# Reading a minibinder's interface with a PTS EIIA domain

A histidine sits in a loop of this binding site, with arginines nearby and a leucine-rich helix alongside. The target is a PTS EIIA type-2 domain-containing protein from unclassified Verrucomicrobiota, and the binder is a 63-residue minibinder. All structures and outcomes here are computed predictions, with no measured affinities behind them.

Target sequence: MPFIKAIRLGDFPGQAECLEYMLGALAPDMPAETLSDLKEAVYLREDTASTYLEDGLAVPHGRISGLGAEYVVAGISSGGVDWPTEDCRANLVILVAVDRSRVAAYLSILQKIIKWRKSLGGSAAGISPEEMARGLELALN

Starting binder: MENEKIDFDSEEAFEIIKIAIKAGIDLEELFRKMLNKDNQKKIKAAADDPEKLKEVVKELAAQ

In silico complex, binder last:
Amino acid sequence: MPFIKAIRLGDFPGQAECLEYMLGALAPDMPAETLSDLKEAVYLREDTASTYLEDGLAVPHGRISGLGAEYVVAGISSGGVDWPTEDCRANLVILVAVDRSRVAAYLSILQKIIKWRKSLGGSAAGISPEEMARGLELALN
Amino acid sequence: MENEKIDFDSEEAFEIIKIAIKAGIDLEELFRKMLNKDNQKKIKAAADDPEKLKEVVKELAAQ
């Protein structure tokens, strides 16, 4: 079962600063070297193709070797975070970290996040971090 | 547990999901079809061409 953190996203100059902030929330949960590998994986993945899905939802992610658990950092931004390749703003940025060998777990987490987002309907900009954490705990567990 | 593992890039899988969402395709059904090795080969053959990938996703949904 993934470890889930929910945070409120402040104003950022751009996407990269937002991702750095979210990745920083994992610092207590993994060795510094693992976090560094995760950061590289997340940035490389986003450079390959955007992780924006729809309706203000983006799912940046990284797959690395030797990760002992799955991690989800769920961020809410009422004003939105720029996703420049999509010319859009994301109100829900849900960062996923999984082990490279666990493709089925990765796909399951993605499917459940998407179902959860649809269950919210409309704009999700007003959801609180507490509501998001609870909803994702139920959806992913 | 089935010992068959999914043998394709997570980047390919994410792009397929993006296409399925836009097309209104049921993700559970699509995911089940993606476990089929012949379907995985079709996906891998189309992975670098967004238009071919869209065609593959629509084909899988029509099965």
């Amino acid at each position: 079962m993934p470890f889930i953190k929910a945070i409120r996203l402040g104003d950022f100059p751009g996407q990269a600063e937002c991702l750095e902030y979210m990745l920083g929330a994992l610092a207590p949960d993994m060795p510094a070297e693992t976090l560094s590998d995760l950061k590289e994986a997340v940035y490389l993945r986003e450079d390959t193709a955007s992780t924006y899905l729809e309706d203000g939802l983006a799912v940046p992610h990284g797959r690395i070797s030797g990760l002992g658990a799955e991690y989800v950092v769920a961020g809410i931004s009422s004003g939105g975070v720029d996703w420049p390749t999509e010319d859009c703003r994301a109100n829900l940025v849900i960062l996923v970290a999984v082990d490279r060998s666990r493709v089925a777990a990765y796909l399951s987490i993605l499917q459940k996040i998407i179902k959860w987002r649809k269950s919210l309907g409309g704009s999700a900009a007003g959801i609180s971090p507490e509501e998001m954490a609870r909803g994702l705990e139920l959806a992913l567990n | 547990m089935e010992n068959e593992k999914i043998d394709f890039d997570s980047e390919e899988a994410f792009e397929i999901i993006k296409i399925a969402i836009k097309a209104g395709i049921d993700l559970e059904e699509l995911f089940r079809k993606m476990l089929n090795k012949d379907n995985q080969k079709k996906i891998k053959a189309a992975a670098d061409d967004p238009e071919k990938l869209k065609e593959v996703v629509k084909e899988l949904a029509a099965q």

Every mutation is in the binder, and each variant is built from and compared with the current lead.

## 1. E15Q and I17V

With E15Q and I17V in helix 1, the modelled interface is about as stable as before. Q15 gives up the salt bridge to target R45, while the smaller V17 trades contact with target L110 for I114. That salt bridge seems dispensable, though the mutations could offset each other. The starting design remains the lead.

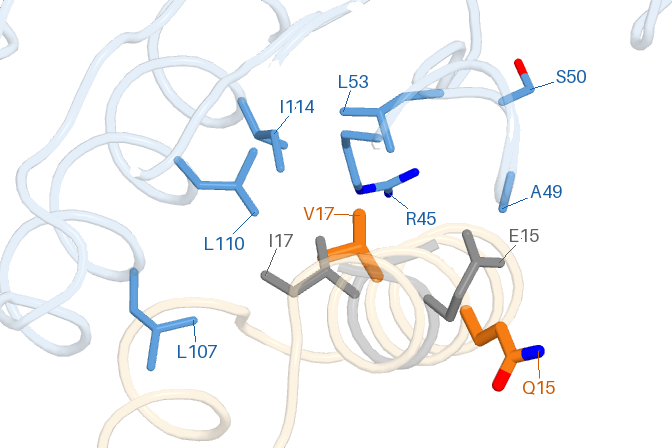
I17V and E15Q near target R45, L110 and I114, with old side chains gray, new ones orange and target residues blue. Each close-up shows one of several predicted models, with close polar atoms joined by dashes; the description keeps to bonds found in a majority of the models.

## 2. F14V and E28M

F14V with E28M is predicted to bind worse, and the model cannot place this binder reliably. In the lead, F14 of helix 1 nestles among target T51, L53, V59, H61 and L110, and E28 of helix 2 pairs with target K115. Valine probably cannot fill the ring's space, but the lost charge may also matter.

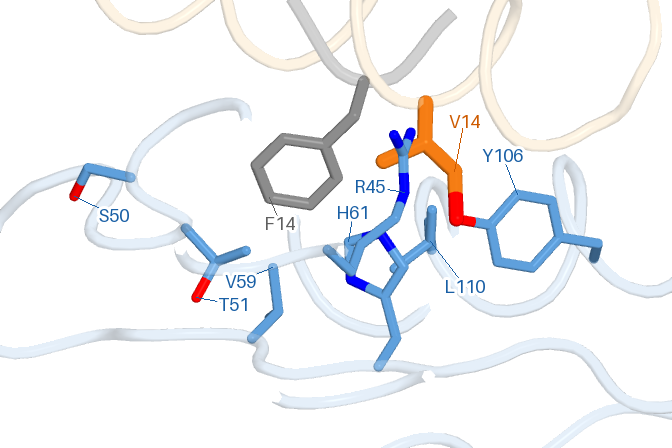
F14V with target T51, V59, H61 and L110.

## 3. A13Q and I17V

The A13Q/I17V variant's predicted affinity stays about level. A13 only grazes target L107, whereas the longer Q13 rests against it, and V17 keeps isoleucine's contact with target L110. The added contact brings no evident benefit, and neither mutation is kept.

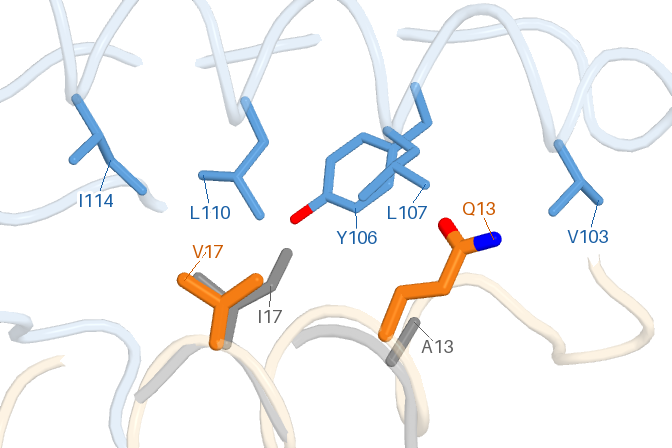
I17V and A13Q beside target Y106, L107 and L110.

## 4. S10Q and E15H

The S10Q/E15H variant, set against the lead, is a far stronger binder in the prediction. In helix 1, S10 hydrogen-bonds to target R63. The longer Q10 instead reaches the backbone of target V98 and D99 while staying against Y106. H15 loses the salt bridge to target R45 and finds no lasting partner.

Binder K18 also gains a hydrogen bond to the target's Y52 backbone and a salt bridge to E86. Glutamine's amide suits exposed backbone and is a plausible source of the gain, but it is not tested alone. Both mutations enter the new lead.

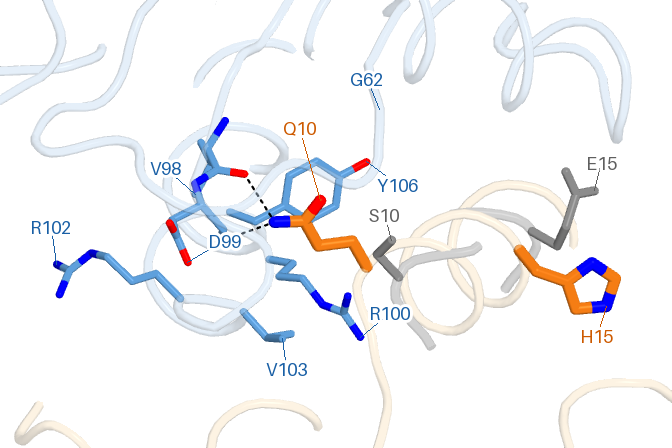
S10Q and E15H, with target V98, D99 and Y106.

## 5. A13L

After A13L, the interface is predicted to be less stable. Leucine adds target Y106 to alanine's contact with L107, but binder Q10 loses its bonds to the V98 and D99 backbone. The branched side chain may nudge helix 1 out of position. Bulk alone is an incomplete explanation, since glutamine was tolerated here in an earlier background.

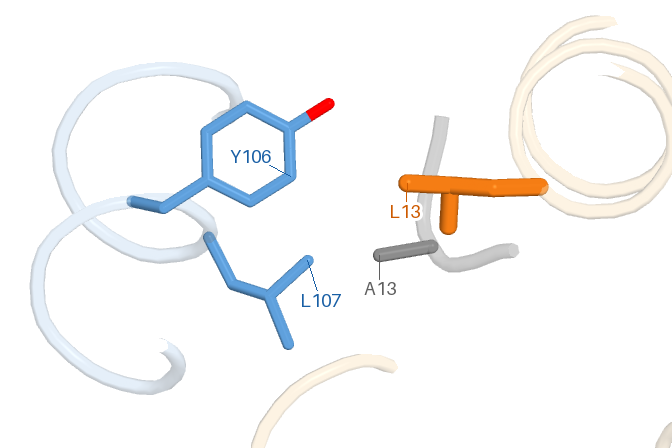
A13L next to target Y106 and L107.

## 6. L35Y

L35Y comes out ahead of the lead in predicted binding. In helix 2, L35 touches target A104 and L107. Tyrosine keeps L107 and adds a hydrogen bond to the backbone of target S108, so a ring tipped with a hydroxyl seems to suit this spot. The gain comes despite binder E28 losing its salt bridge to K115. Y35 is carried forward.

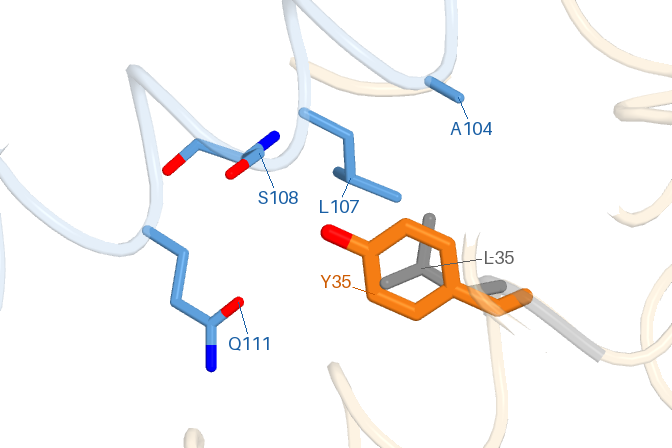
L35Y with target A104, L107, S108 and Q111.

## 7. Q10W and Y35V

With Q10W and Y35V, affinity is expected to sink far below the lead's. W10 lies against target R63 and Y106 without glutamine's backbone bonds, and the short V35 no longer holds L107 or S108. Both helices lose polar anchors, so the cost cannot be assigned to either mutation.

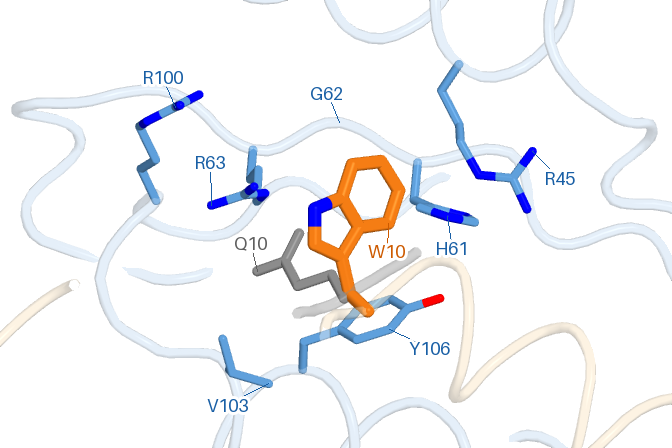
Q10W near target R63 and Y106.

## 8. Q10H and Y35L

The Q10H/Y35L variant is modelled as a much weaker binder. H10 keeps the bond to the target's D99 backbone and touches R63, V98, R100, V103 and Y106, but no longer bonds to V98. L35 retains target L107 while losing the S108 bond. Reversing the favorable L35Y probably contributes, and histidine's wider contact does not rescue the pair.

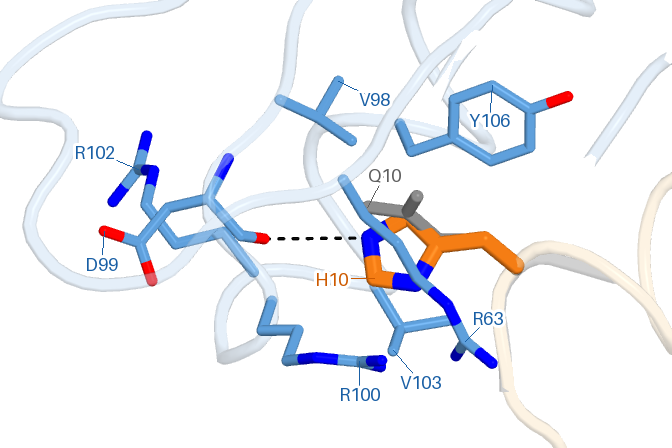
Q10H among target R63, V98, D99, V103 and Y106.

## 9. I6F and F14Q

I6F and F14Q leave the computed interface far less stable. F6, in the loop before helix 1, adds target L107 to isoleucine's contacts with V103 and A104. Q14 keeps the ring's neighbors and forms hydrogen bonds to target R45, Y106 and the V59 backbone.

That looks generous, but burying an amide means stripping away its water, and these bonds may not repay the loss of an aromatic ring. F6 could share the blame.

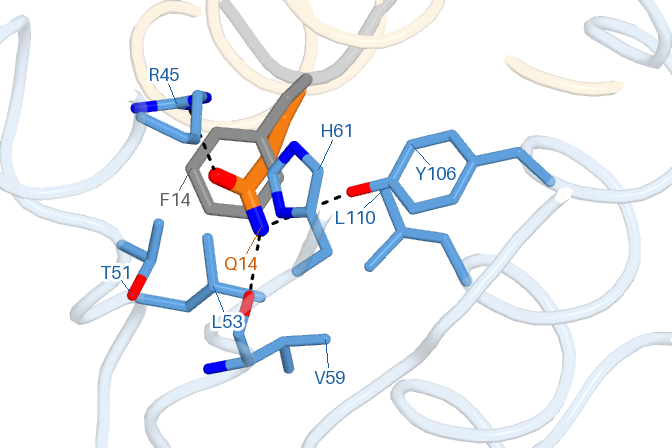
F14Q with target R45, T51, L53, V59, H61 and Y106.

## 10. F8R and D9L

For F8R with D9L, the prediction is much worse binding. Both sit in the loop before helix 1, where F8 brushes target V103 and D9 forms a salt bridge with R63. Neither replacement engages the target, and binder Q10 loses its backbone bonds. Adding positive charge near target arginines, or disturbing the loop's shape, could be responsible.

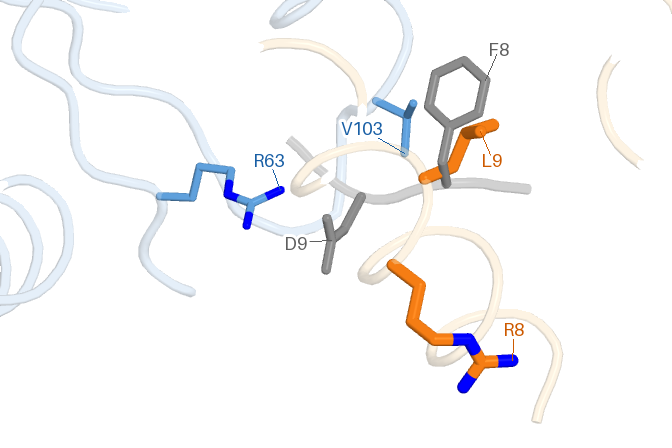
D9L and F8R near target R63 and V103.

## 11. M34A

The M34A variant's predicted affinity falls far below the lead's. M34 in helix 2 leans on target L107, which alanine is too short to reach. Binder Q10 also loses its backbone bonds, and K18 its bond to target S50. This single mutation suggests that methionine's nonpolar bulk helps seat the whole binder.

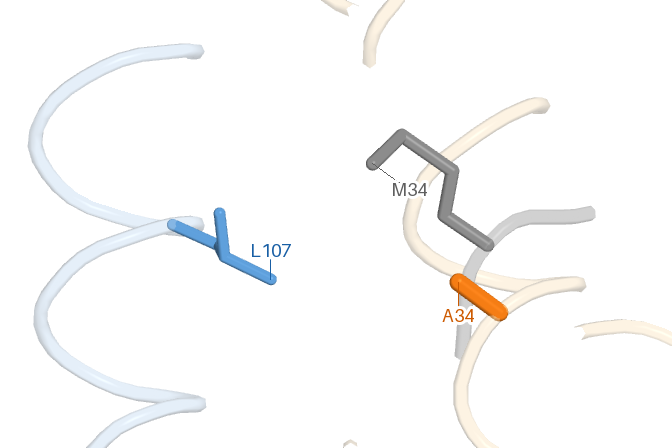
M34A opposite target L107.

## 12. I21T and F31D

Against the lead, I21T/F31D is expected to be a far weaker binder. I21 in helix 1 rests on target L53 and E54, while T21 only skims the surface. F31 in helix 2 covers target L107, Q111 and I114, but D31 keeps only Q111, now with a hydrogen bond. Both mutations remove nonpolar cover from hydrophobic residues, the likely cause of the drop.

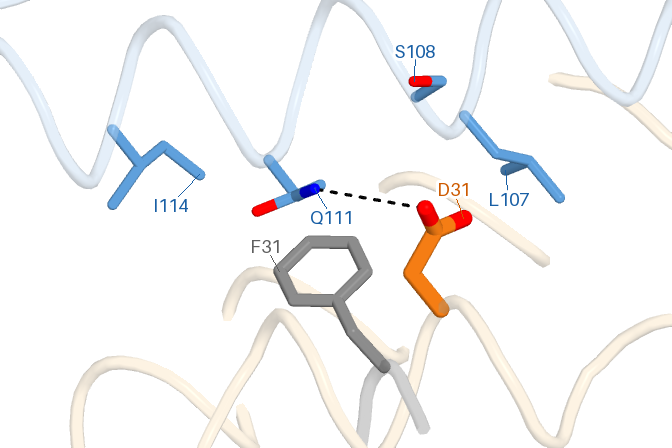
F31D with target L107, Q111 and I114.

## 13. Q10K and K18Q

Following Q10K and K18Q, the modelled interface is less stable. K10 bonds to the backbone of target G62 and V98, letting go of D99. Further along helix 1, Q18 preserves lysine's backbone bonds to target S50 and Y52 but loses the E86 salt bridge and the L53 contact. Either change could explain the decline.

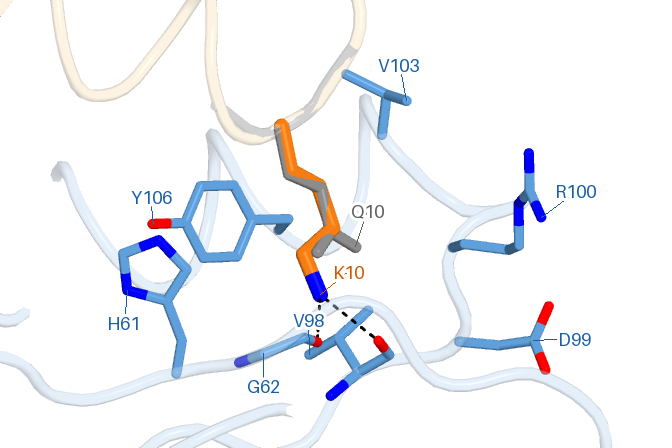
Q10K near target G62, V98, D99 and Y106.

## 14. D9T and I17V

D9T with I17V improves predicted binding. T9 gives up the salt bridge to target R63 and just brushes V103. V17 stays against target L110, which binder F14 now touches too.

These contacts do not clearly explain the gain. I17V appeared earlier in level variants, but with other partners and another lead, so neither mutation can take sole credit. Both join the current lead.

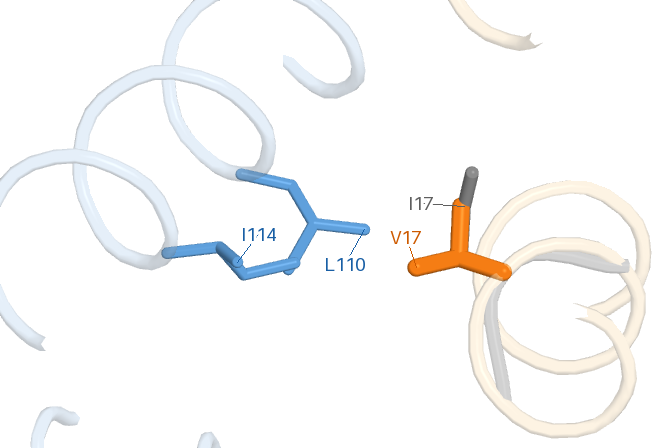
I17V beside target L110 and I114.

## 15. E4L and E11Q

The E4L/E11Q variant's computed affinity roughly matches the lead's. Loop position 4 hardly reaches target A104 as either residue. In helix 1, Q11 exchanges glutamate's salt bridge with target R63 for contact with R45. Another ion pair thus appears expendable, and the lead is unchanged.

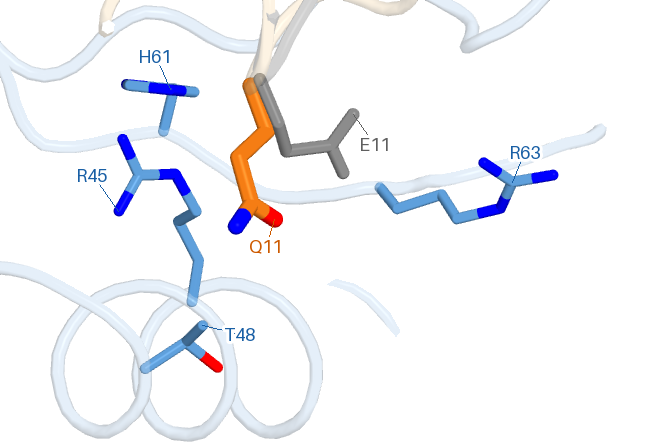
E11Q with target R45 and R63.

## 16. Q10N and Y35H

Q10N with Y35H gives a weaker binder in the model. Asparagine, one carbon shorter than glutamine, touches target V103 and Y106 but misses the V98 and D99 backbone. H35 keeps the L107 contact and a hydrogen bond to target Q111 that Y35 also makes in this lead, yet loses the S108 backbone bond. Shorter reach at either position is a plausible cause.

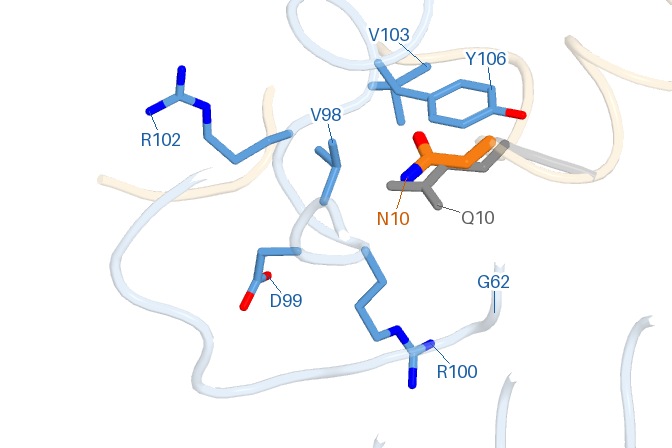
Q10N near target V98, D99, V103 and Y106.

## 17. Q10W and L27E

With Q10W and L27E, the interface is predicted to be far less stable. W10 spreads across target H61, R63, V98, V103 and Y106 but again makes no backbone bonds. L27 in helix 2 lightly touches target I114 and K118, while E27 pairs with K118 at the price of approaching negatively charged E54. The lost bonds and the repulsion may both contribute.

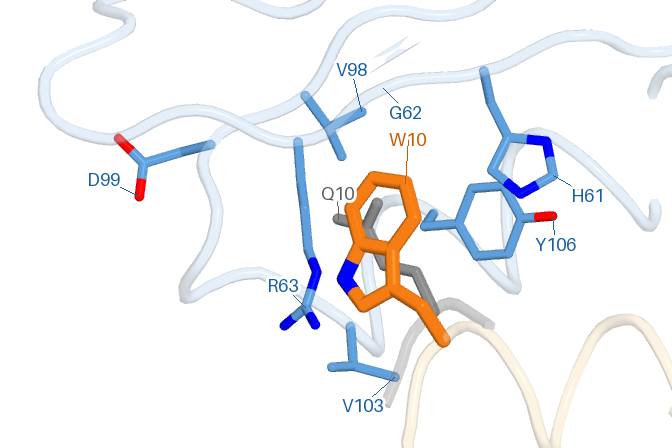
Q10W among target H61, R63, V98, V103 and Y106.

## The final design and what the target wants

The best design is variant 14, carrying D9T, S10Q, E15H, I17V and L35Y. It is predicted to bind far better than the start, with a confidently modelled interface.

Final binder: MENEKIDFTQEEAFHIVKIAIKAGIDLEELFRKMYNKDNQKKIKAAADDPEKLKEVVKELAAQ

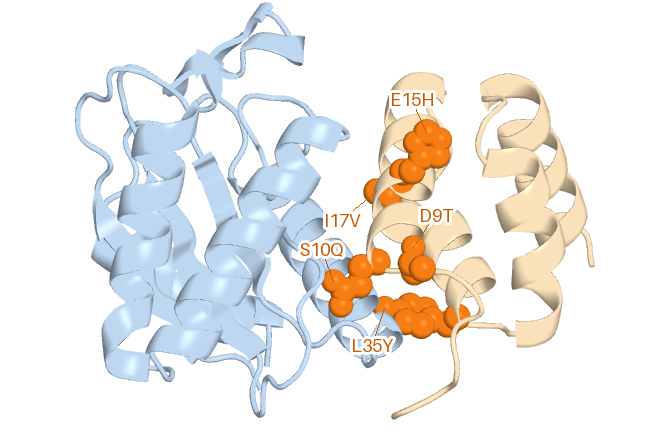
The final complex, with the target pale blue, the binder pale orange and side chains that differ from the start as orange spheres.

The predictions favor a nonpolar center. Binder F14 sits against target T51, L53, H61 and L110, flanked by V17 and I21. F31, M34 and Y35 gather around target L107, with I6 and F8 covering V103. Single mutations directly support methionine over alanine at position 34 and tyrosine over leucine at 35.

Around that center, they favor side chains long enough to hydrogen-bond to the target's backbone: Q10 to V98 and D99, K18 to S50 and Y52, and Y35 to S108. K18 also pairs with target E86. Every replacement of Q10 fares worse, though always alongside another mutation. Salt bridges from binder positions 9, 11, 15 and 28 appear optional.

The models argue against leucine at position 13, alanine at 34 and, on evidence from paired mutations, small or polar residues at 14, 21 and 31. They also give little reward for added contacts that come at the expense of the backbone hydrogen bonds or the nonpolar center.